Editing a minibinder against dephospho-CoA kinase

The target is dephospho-CoA kinase from Eubacteriales, possibly one domain of the protein: MSVKRIGLTGGIATGKSTVSRYLNHLGYVVLDSDQFAHEAYQDADVYHEIETYFPSCVSNGMIDRQALGRLVFDDPDQKKKLESIIHPYVKARLHQGIQQHHDQGLIFLDIPLLFEAHMEDFCDEIWVVNLSWEAQLERLIKRNGLSEAEALSRMKSQWPLREKCAQADFVIDNNGDLASLYAQIDQRLEADDHA

The starting design is an 89-residue minibinder: MKFNFDGLSPGMAFFEMINYYAPEETGELLIEKAKKYMDENLEASFEEFFDFMKELFEKNPSLKEMRKKMSDEEFKILAQYGYMYYRDN

Modelled complex:
């Protein structure tokens, strides 16, 4: 494979989307794994797998998303089975996007749950967007309108951000201003060109 | 309905809520319009995005039908995940 694959991840409310938008502005391709997971329900092979393993959730050639949601809501085994159908589709779409852009030099893979899904080997480098725990909490409450209890629950549902940073090839520090965020990205991209 | 999106990214939570409440065409309309708004309004606050969401759902017949299926709490949660996905992820 001739294109370098950079996994982009972070924690909730760390500002990964700001980095992604900036990379797009610079002309880089950023593949959105969450968008691919959403599109899985439109795929014929995924439909047939859901029909096979969740037949009560299919009617008139269509997936009953409410029925599927209820079925997996309180059943970890059923949730794991649904994930086993969706995850291969997401990987296939990432591979397809990499091949479609093989002449770009670099491609970014936006994978919010990169470490939780064990996607490290999918990437040549991993970039982690870092923000202090206090700033994450403040953003969730003040910017996103969550209660403190909701914000804490969301932060606890993911890997500790410090552990992600320890495994990163590049840590983007978002505790400063926007200009310093962009400068770090610019400097890293320039270093990759000279390496 | 009790919402437990543990282990989901904001984007996955946003998309799962859309798929739960809306037919495919309606869900794609919402995603298209929300993305366009956020791309064109880089400095939008959550409150501005929430106002946009309210107006969008009122003006579009299929989204108005989707809105009727949701409590005010659920609609706010949908907007929170959308905002997090596009802006604060």
């Amino acid at each position: 494979m001739s294109v370098k694959r950079i996994g982009l991840t972070g924690g909730i409310a760390t500002g990964k989307s700001t980095v992604s938008r900036y990379l797009n502005h610079l002309g880089y391709v950023v593949l959105d794994s969450d968008q691919f997971a959403h599109e899985a329900y439109q795929d014929a092979d995924v439909y047939h797998e859901i029909e096979t393993y969740f037949p009560s959730c299919v009617s008139n050639g269509m997936i009953d998303r409410q029925a599927l949601g209820r079925l997996v809501f309180d059943d970890p085994d059923q949730k794991k089975k649904l994930e086993s159908i969706i995850h291969p589709y997401v990987k296939a779409r990432l591979h397809q996007g990499i091949q479609q852009h093989h002449d770009q030099g670099l491609i970014f893979l936006d994978i919010p749950l990169l470490f939780e899904a064990h996607m490290e080997d999918f990437c040549d480098e991993i970039w982690v967007v870092n923000l202090s725990w206090e700033a994450q909490l403040e953003r969730l409450i003040k910017r996103n309108g969550l209660s403190e209890a909701e914000a804490l629950s969301r932060m606890k549902s993911q890997w500790p951000l410090r552990e992600k940073c320890a495994q990163a090839d590049f840590v983007i520090d978002n505790n400063g201003d926007l200009a310093s965020l962009y400068a770090q990205i610019d400097q890293r991209l320039e270093a990759d060109d000279h390496a | 309905m009790k919402f437990n999106f543990d282990g989901l990214s904001p984007g996955m939570a946003f998309f799962e809520m859309i798929n739960y409440y809306a037919p495919e065409e309606t869900g794609e309309l919402l995603i298209e319009k929300a993305k366009k708004y956020m791309d064109e309004n880089l400095e939008a606050s959550f409150e501005e995005f929430f106002d946009f969401m309210k107006e969008l759902f009122e003006k579009n017949p299929s989204l108005k039908e989707m809105r009727k299926k949701m409590s005010d709490e659920e609609f706010k949660i949908l907007a929170q995940y959308g905002y997090m996905y596009y802006r604060d992820n």

The site includes the target's I12–S17 segment, a helical stretch around D34 and H38, another from R65 to F73, and an arginine-rich region spanning R139 to R154. All structures and binding effects here are model predictions, not experimental results. Each mutant is compared with the working design, the best so far, which begins as the starting design. Edits always refer to binder residues.

E73N changes a helix 5 glutamate that sits near the target's like-charged E150. The edit is computed to be neutral. N73 has no steady contact, and the repulsion it removes was probably minor.

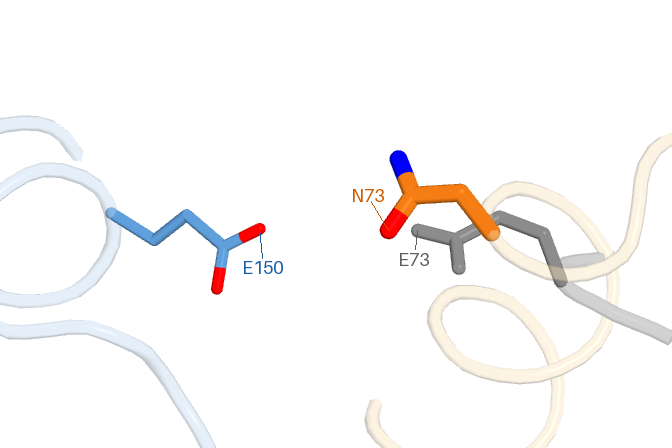
E73N near target E150, with the old side chain in gray, the new one in orange and target residues in blue. The close-ups each come from a single predicted structure, whose polar contacts are dashed; a bond that most other predictions lack is treated as absent in the text.

M84D and R87E come together in helix 5. M84 rests against target I12 and N144, while R87 hydrogen-bonds through its backbone to target S17 and lies near the positive target R21. The pair is computed to be strongly unfavorable. Yet D84 bonds to target N144 and forms a salt bridge with R154, and E87 forms bridges with target R21 and R143. Stripping water from a carboxylate where methionine used to pack may cost more than these bridges repay, though neither edit is tested alone.

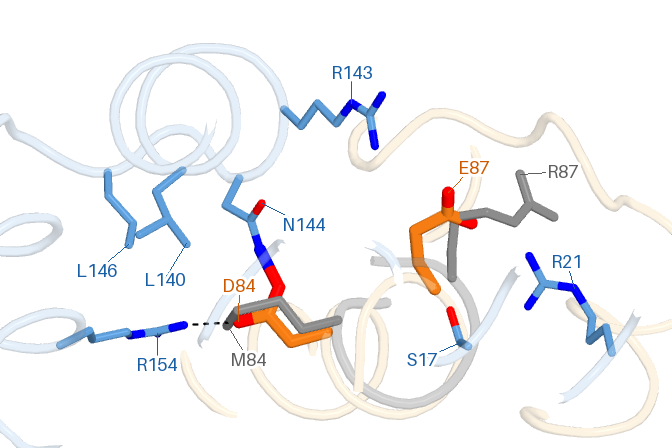
M84D and R87E with target S17, R21, R143, N144 and R154.

P10N replaces a helix 1 proline that packs against target I12. This mutant is computed to be favorable and becomes the working design. N10 hydrogen-bonds to target R154. An amide oxygen is a good partner for arginine, which may explain the gain despite some lost packing elsewhere.

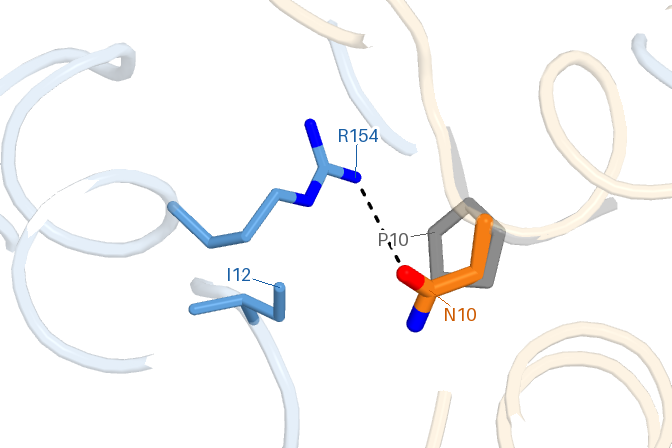
P10N with target I12 and R154.

N89S alters the terminal residue, whose backbone bonds to target G15, K16 and S17. The computed effect is negligible. S89 keeps the bonds to G15 and K16, suggesting that the main chain matters more here than the side chain.

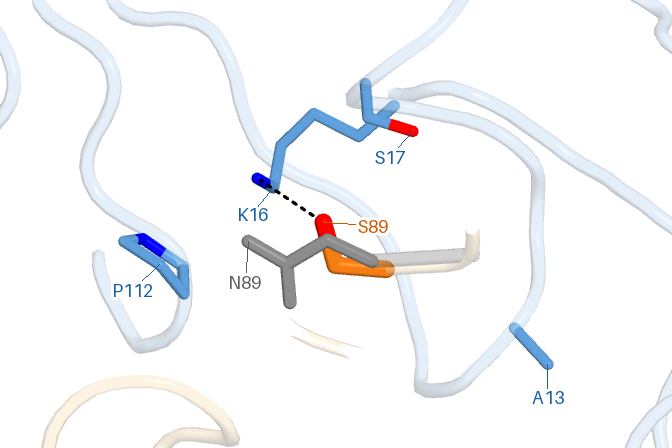
N89S with target A13, K16, S17 and P112.

The next mutant combines F15R and L42S. F15, in helix 1, lies against target D34 and H38, and the loop residue L42 only grazes target R21. The result is computed to be very unfavorable. R15 still packs there and adds a hydrogen bond to target Q35, but binder M12 loses target A37. S42 remains marginal. Arginine may fill the space less well than a flat ring, although L42S could share the blame.

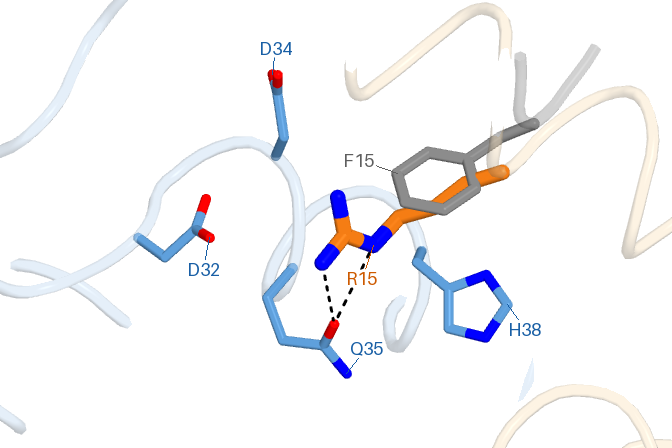
F15R with target D32, D34, Q35 and H38.

Y21F removes the hydroxyl from a helix 1 tyrosine whose backbone bonds to target Q66. It is computed to make little difference and is not kept. F21 makes the same bond, which needs no hydroxyl.

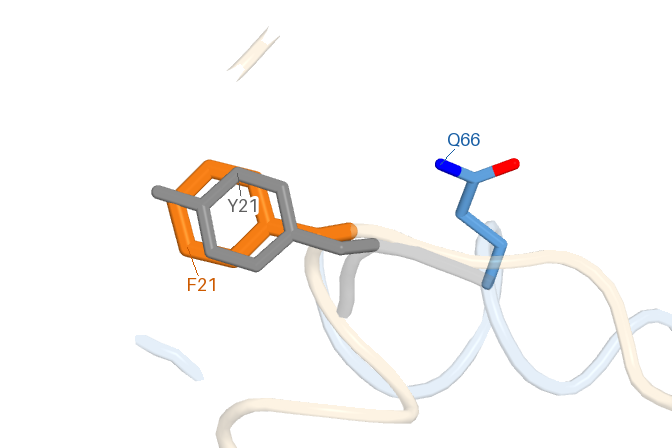
Y21F beside target Q66.

M38A shortens a helix 2 residue with no steady target contact. The change is computed to be neutral. Alanine makes no steady contact either, so the position seems to lie outside the interface.

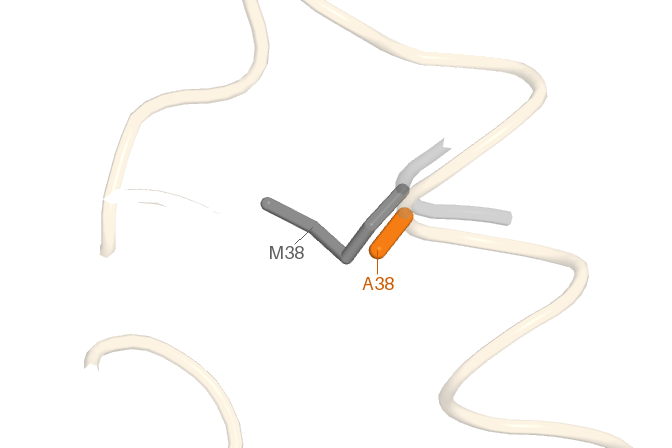
M38A, with no target residue close enough to draw.

Y21F returns alongside R87Q. The backbones of Y21 and R87 bond to target Q66 and S17 respectively, and the arginine sits near target R21. Together the edits are computed to be favorable, and both join P10N in the working design. Each backbone bond survives, while the like-charge pairing disappears. Since Y21F alone was neutral, R87Q is the likelier cause, plausibly by relieving repulsion. R87E also removed that charge, but M84D may have masked any benefit.

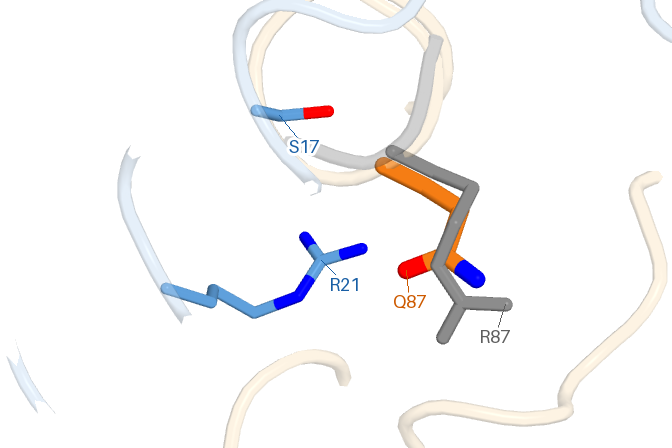
R87Q with target S17 and R21.

F3E changes a residue in the N-terminal loop that leans on target F73. The computed outcome is essentially unchanged. E3 has no steady contact, but binder N4 takes up F73 and binder K2 forms a salt bridge with target E150. The loop appears able to rearrange and compensate.

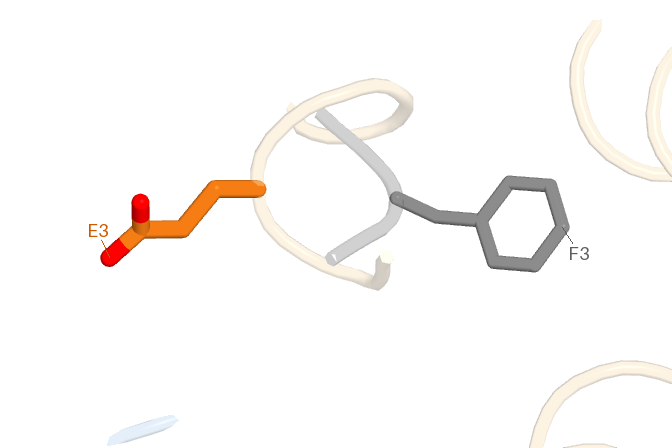
F3E, with the old binder laid onto the new pose and no target residue close enough to draw.

Y20Q replaces a helix 1 tyrosine that packs against target R70 and F73 and bonds to R70 through its backbone. The edit is computed to be unfavorable. Q20 only brushes target R65, Q66 and G69, and binder F21 loses its bond to Q66. Glutamine probably lacks the broad face needed to lie against an arginine and a phenyl ring.

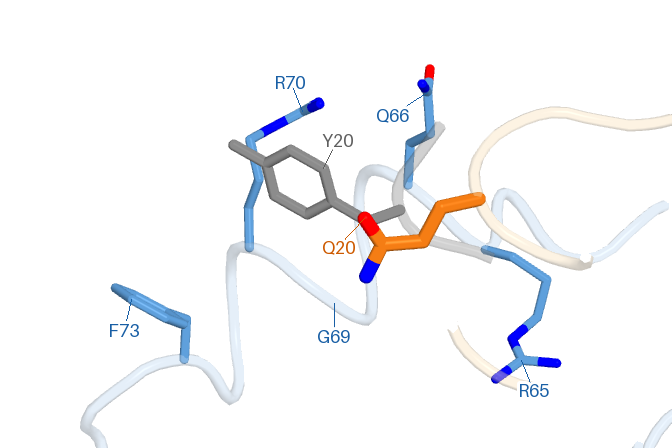
Y20Q with target R65, Q66, G69, R70 and F73.

N19R is paired with A22E. N19, in helix 1, packs against target R65, and the loop residue A22 just reaches target Q66. This combination is computed to be strongly unfavorable. R19 bonds to target H38 and touches Y41, but brings a positive charge next to R65, while E22 has no steady contact. Binder S9, M12 and E16 also lose contacts. Repulsion and crowding are plausible causes, though the two edits cannot be separated.

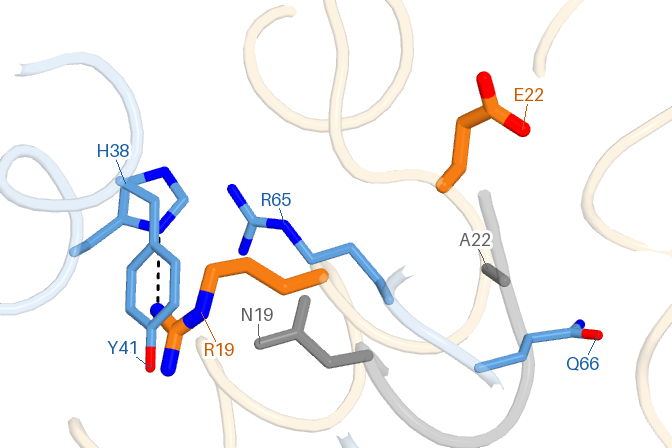
N19R and A22E with target H38, Y41, R65 and Q66.

F46K changes a helix 3 residue in light contact with target R143 and N144. The mutant is computed to be unfavorable. K46 packs against both, while binder Q80 loses target L146. Lysine may be unwelcome in this positive region, or the binder's own fold may need the ring.

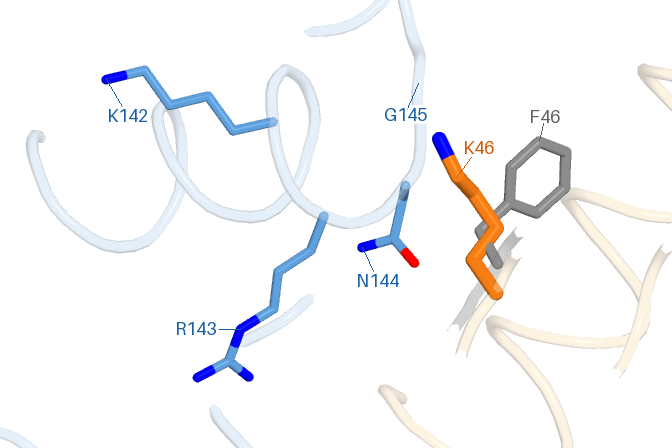
F46K with target K142, R143, N144 and G145.

F21W enlarges the ring on the residue whose backbone bonds to target Q66. No appreciable change is computed. W21 keeps the bond, as expected of a contact that all three aromatic residues can make.

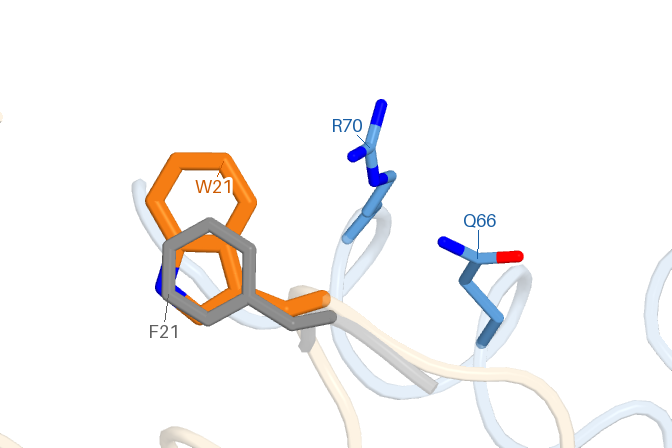
F21W with target Q66 and R70.

K2V is combined with Y20Q. K2, in the N-terminal loop, grazes target F73, while Y20 packs against target R70 and F73. The pair is computed to be very unfavorable, more so than Y20Q alone. Q20 contacts target Q66 instead, again giving up the ring's packing, and binder M1 and E16 lose target F73 and K79 respectively. V2 touches as little as lysine did, so its own contacts do not explain the extra cost.

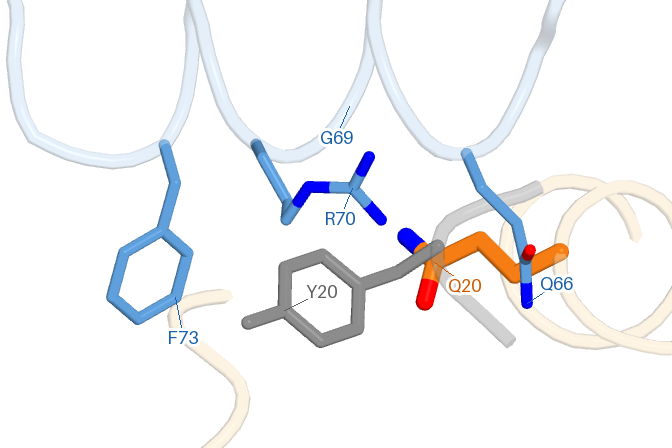
Y20Q with target Q66, G69, R70 and F73.

A22G removes the methyl group from a loop residue at the fringe of target Q66. This is computed to be neutral. G22 keeps the same faint contact, so the methyl probably contributes little.

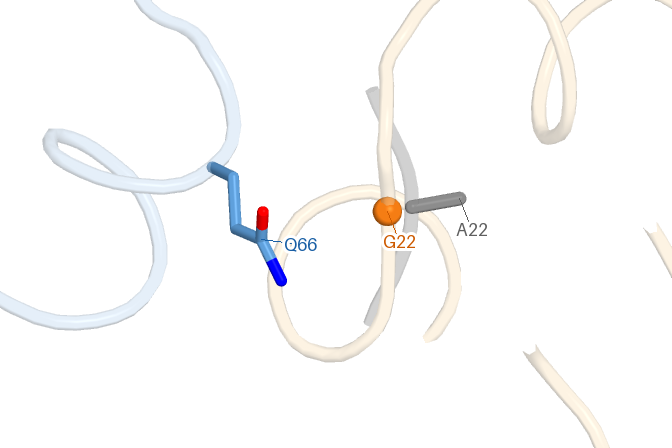
A22G beside target Q66.

D6S accompanies F15R. D6, in the N-terminal loop, rests on target S157, and F15 on target D34 and H38. The mutant is computed to be strongly unfavorable. S6 hardly reaches S157, R15 packs only against H38, and binder M12 and Y85 lose packing on target D34 and D32 respectively. Both mutants containing F15R fare badly and disturb M12, which suggests that the ring helps seat helix 1, although F15R is never tested alone.

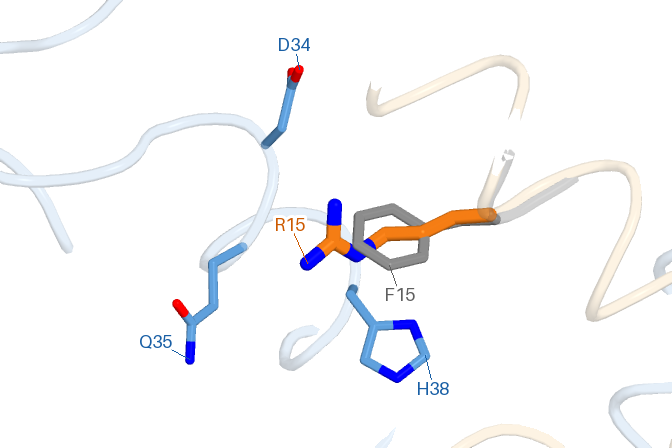
F15R with target D34, Q35 and H38.

Y83F takes the hydroxyl off a helix 5 tyrosine lying against target N144. The computed effect is negligible. F83 packs in the same way, so the ring appears sufficient.

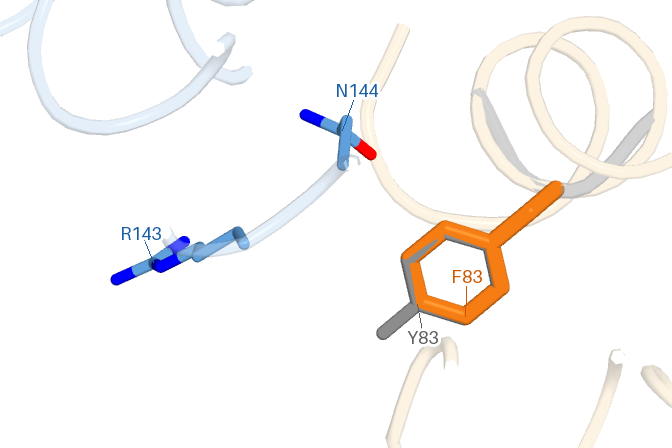
Y83F with target R143 and N144.

K76T changes a helix 5 lysine that skims target G145. It is computed to be neutral. T76 has no steady contact, and there was apparently little to lose.

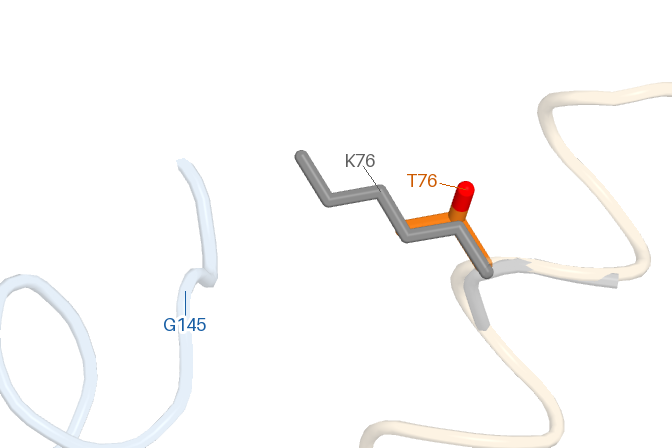
K76T near target G145.

The best design overall carries P10N, Y21F and R87Q. It is computed to be favorable relative to the start, with a confidently predicted interface: MKFNFDGLSNGMAFFEMINYFAPEETGELLIEKAKKYMDENLEASFEEFFDFMKELFEKNPSLKEMRKKMSDEEFKILAQYGYMYYQDN

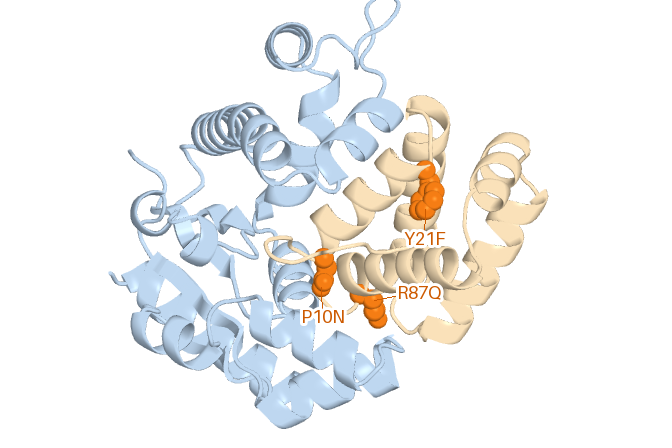
The final complex, with the target in pale blue, the binder in pale orange and the side chains that differ from the start as orange spheres.

The predictions favor a binder that lays aromatic rings along helix 1: Y20 against target R70 and F73 and, less certainly, F15 against target D34 and H38. They favor neutral amides beside the target's arginines, with N10 bonding to R154 and Q87 near R21. They also support keeping F46 and, on the evidence of paired edits only, M84 and N19.

The modelled interface further rests on binder Q80, Y81 and Y85 bonding to target N144 and G145, R154, and D32 respectively, and on binder E16, E24, E28 and D88 pairing with target K79, R65, R139 and R143, though none of these was edited. Binder positions 21 and 89 contribute mainly backbone bonds, and positions 3, 22, 38, 73, 76 and 83 tolerate the substitutions tried. The predictions discourage trading the rings at 15, 20 and 46 for polar side chains, placing positive charge near the target's arginines, and assuming that a new salt bridge will repay lost packing.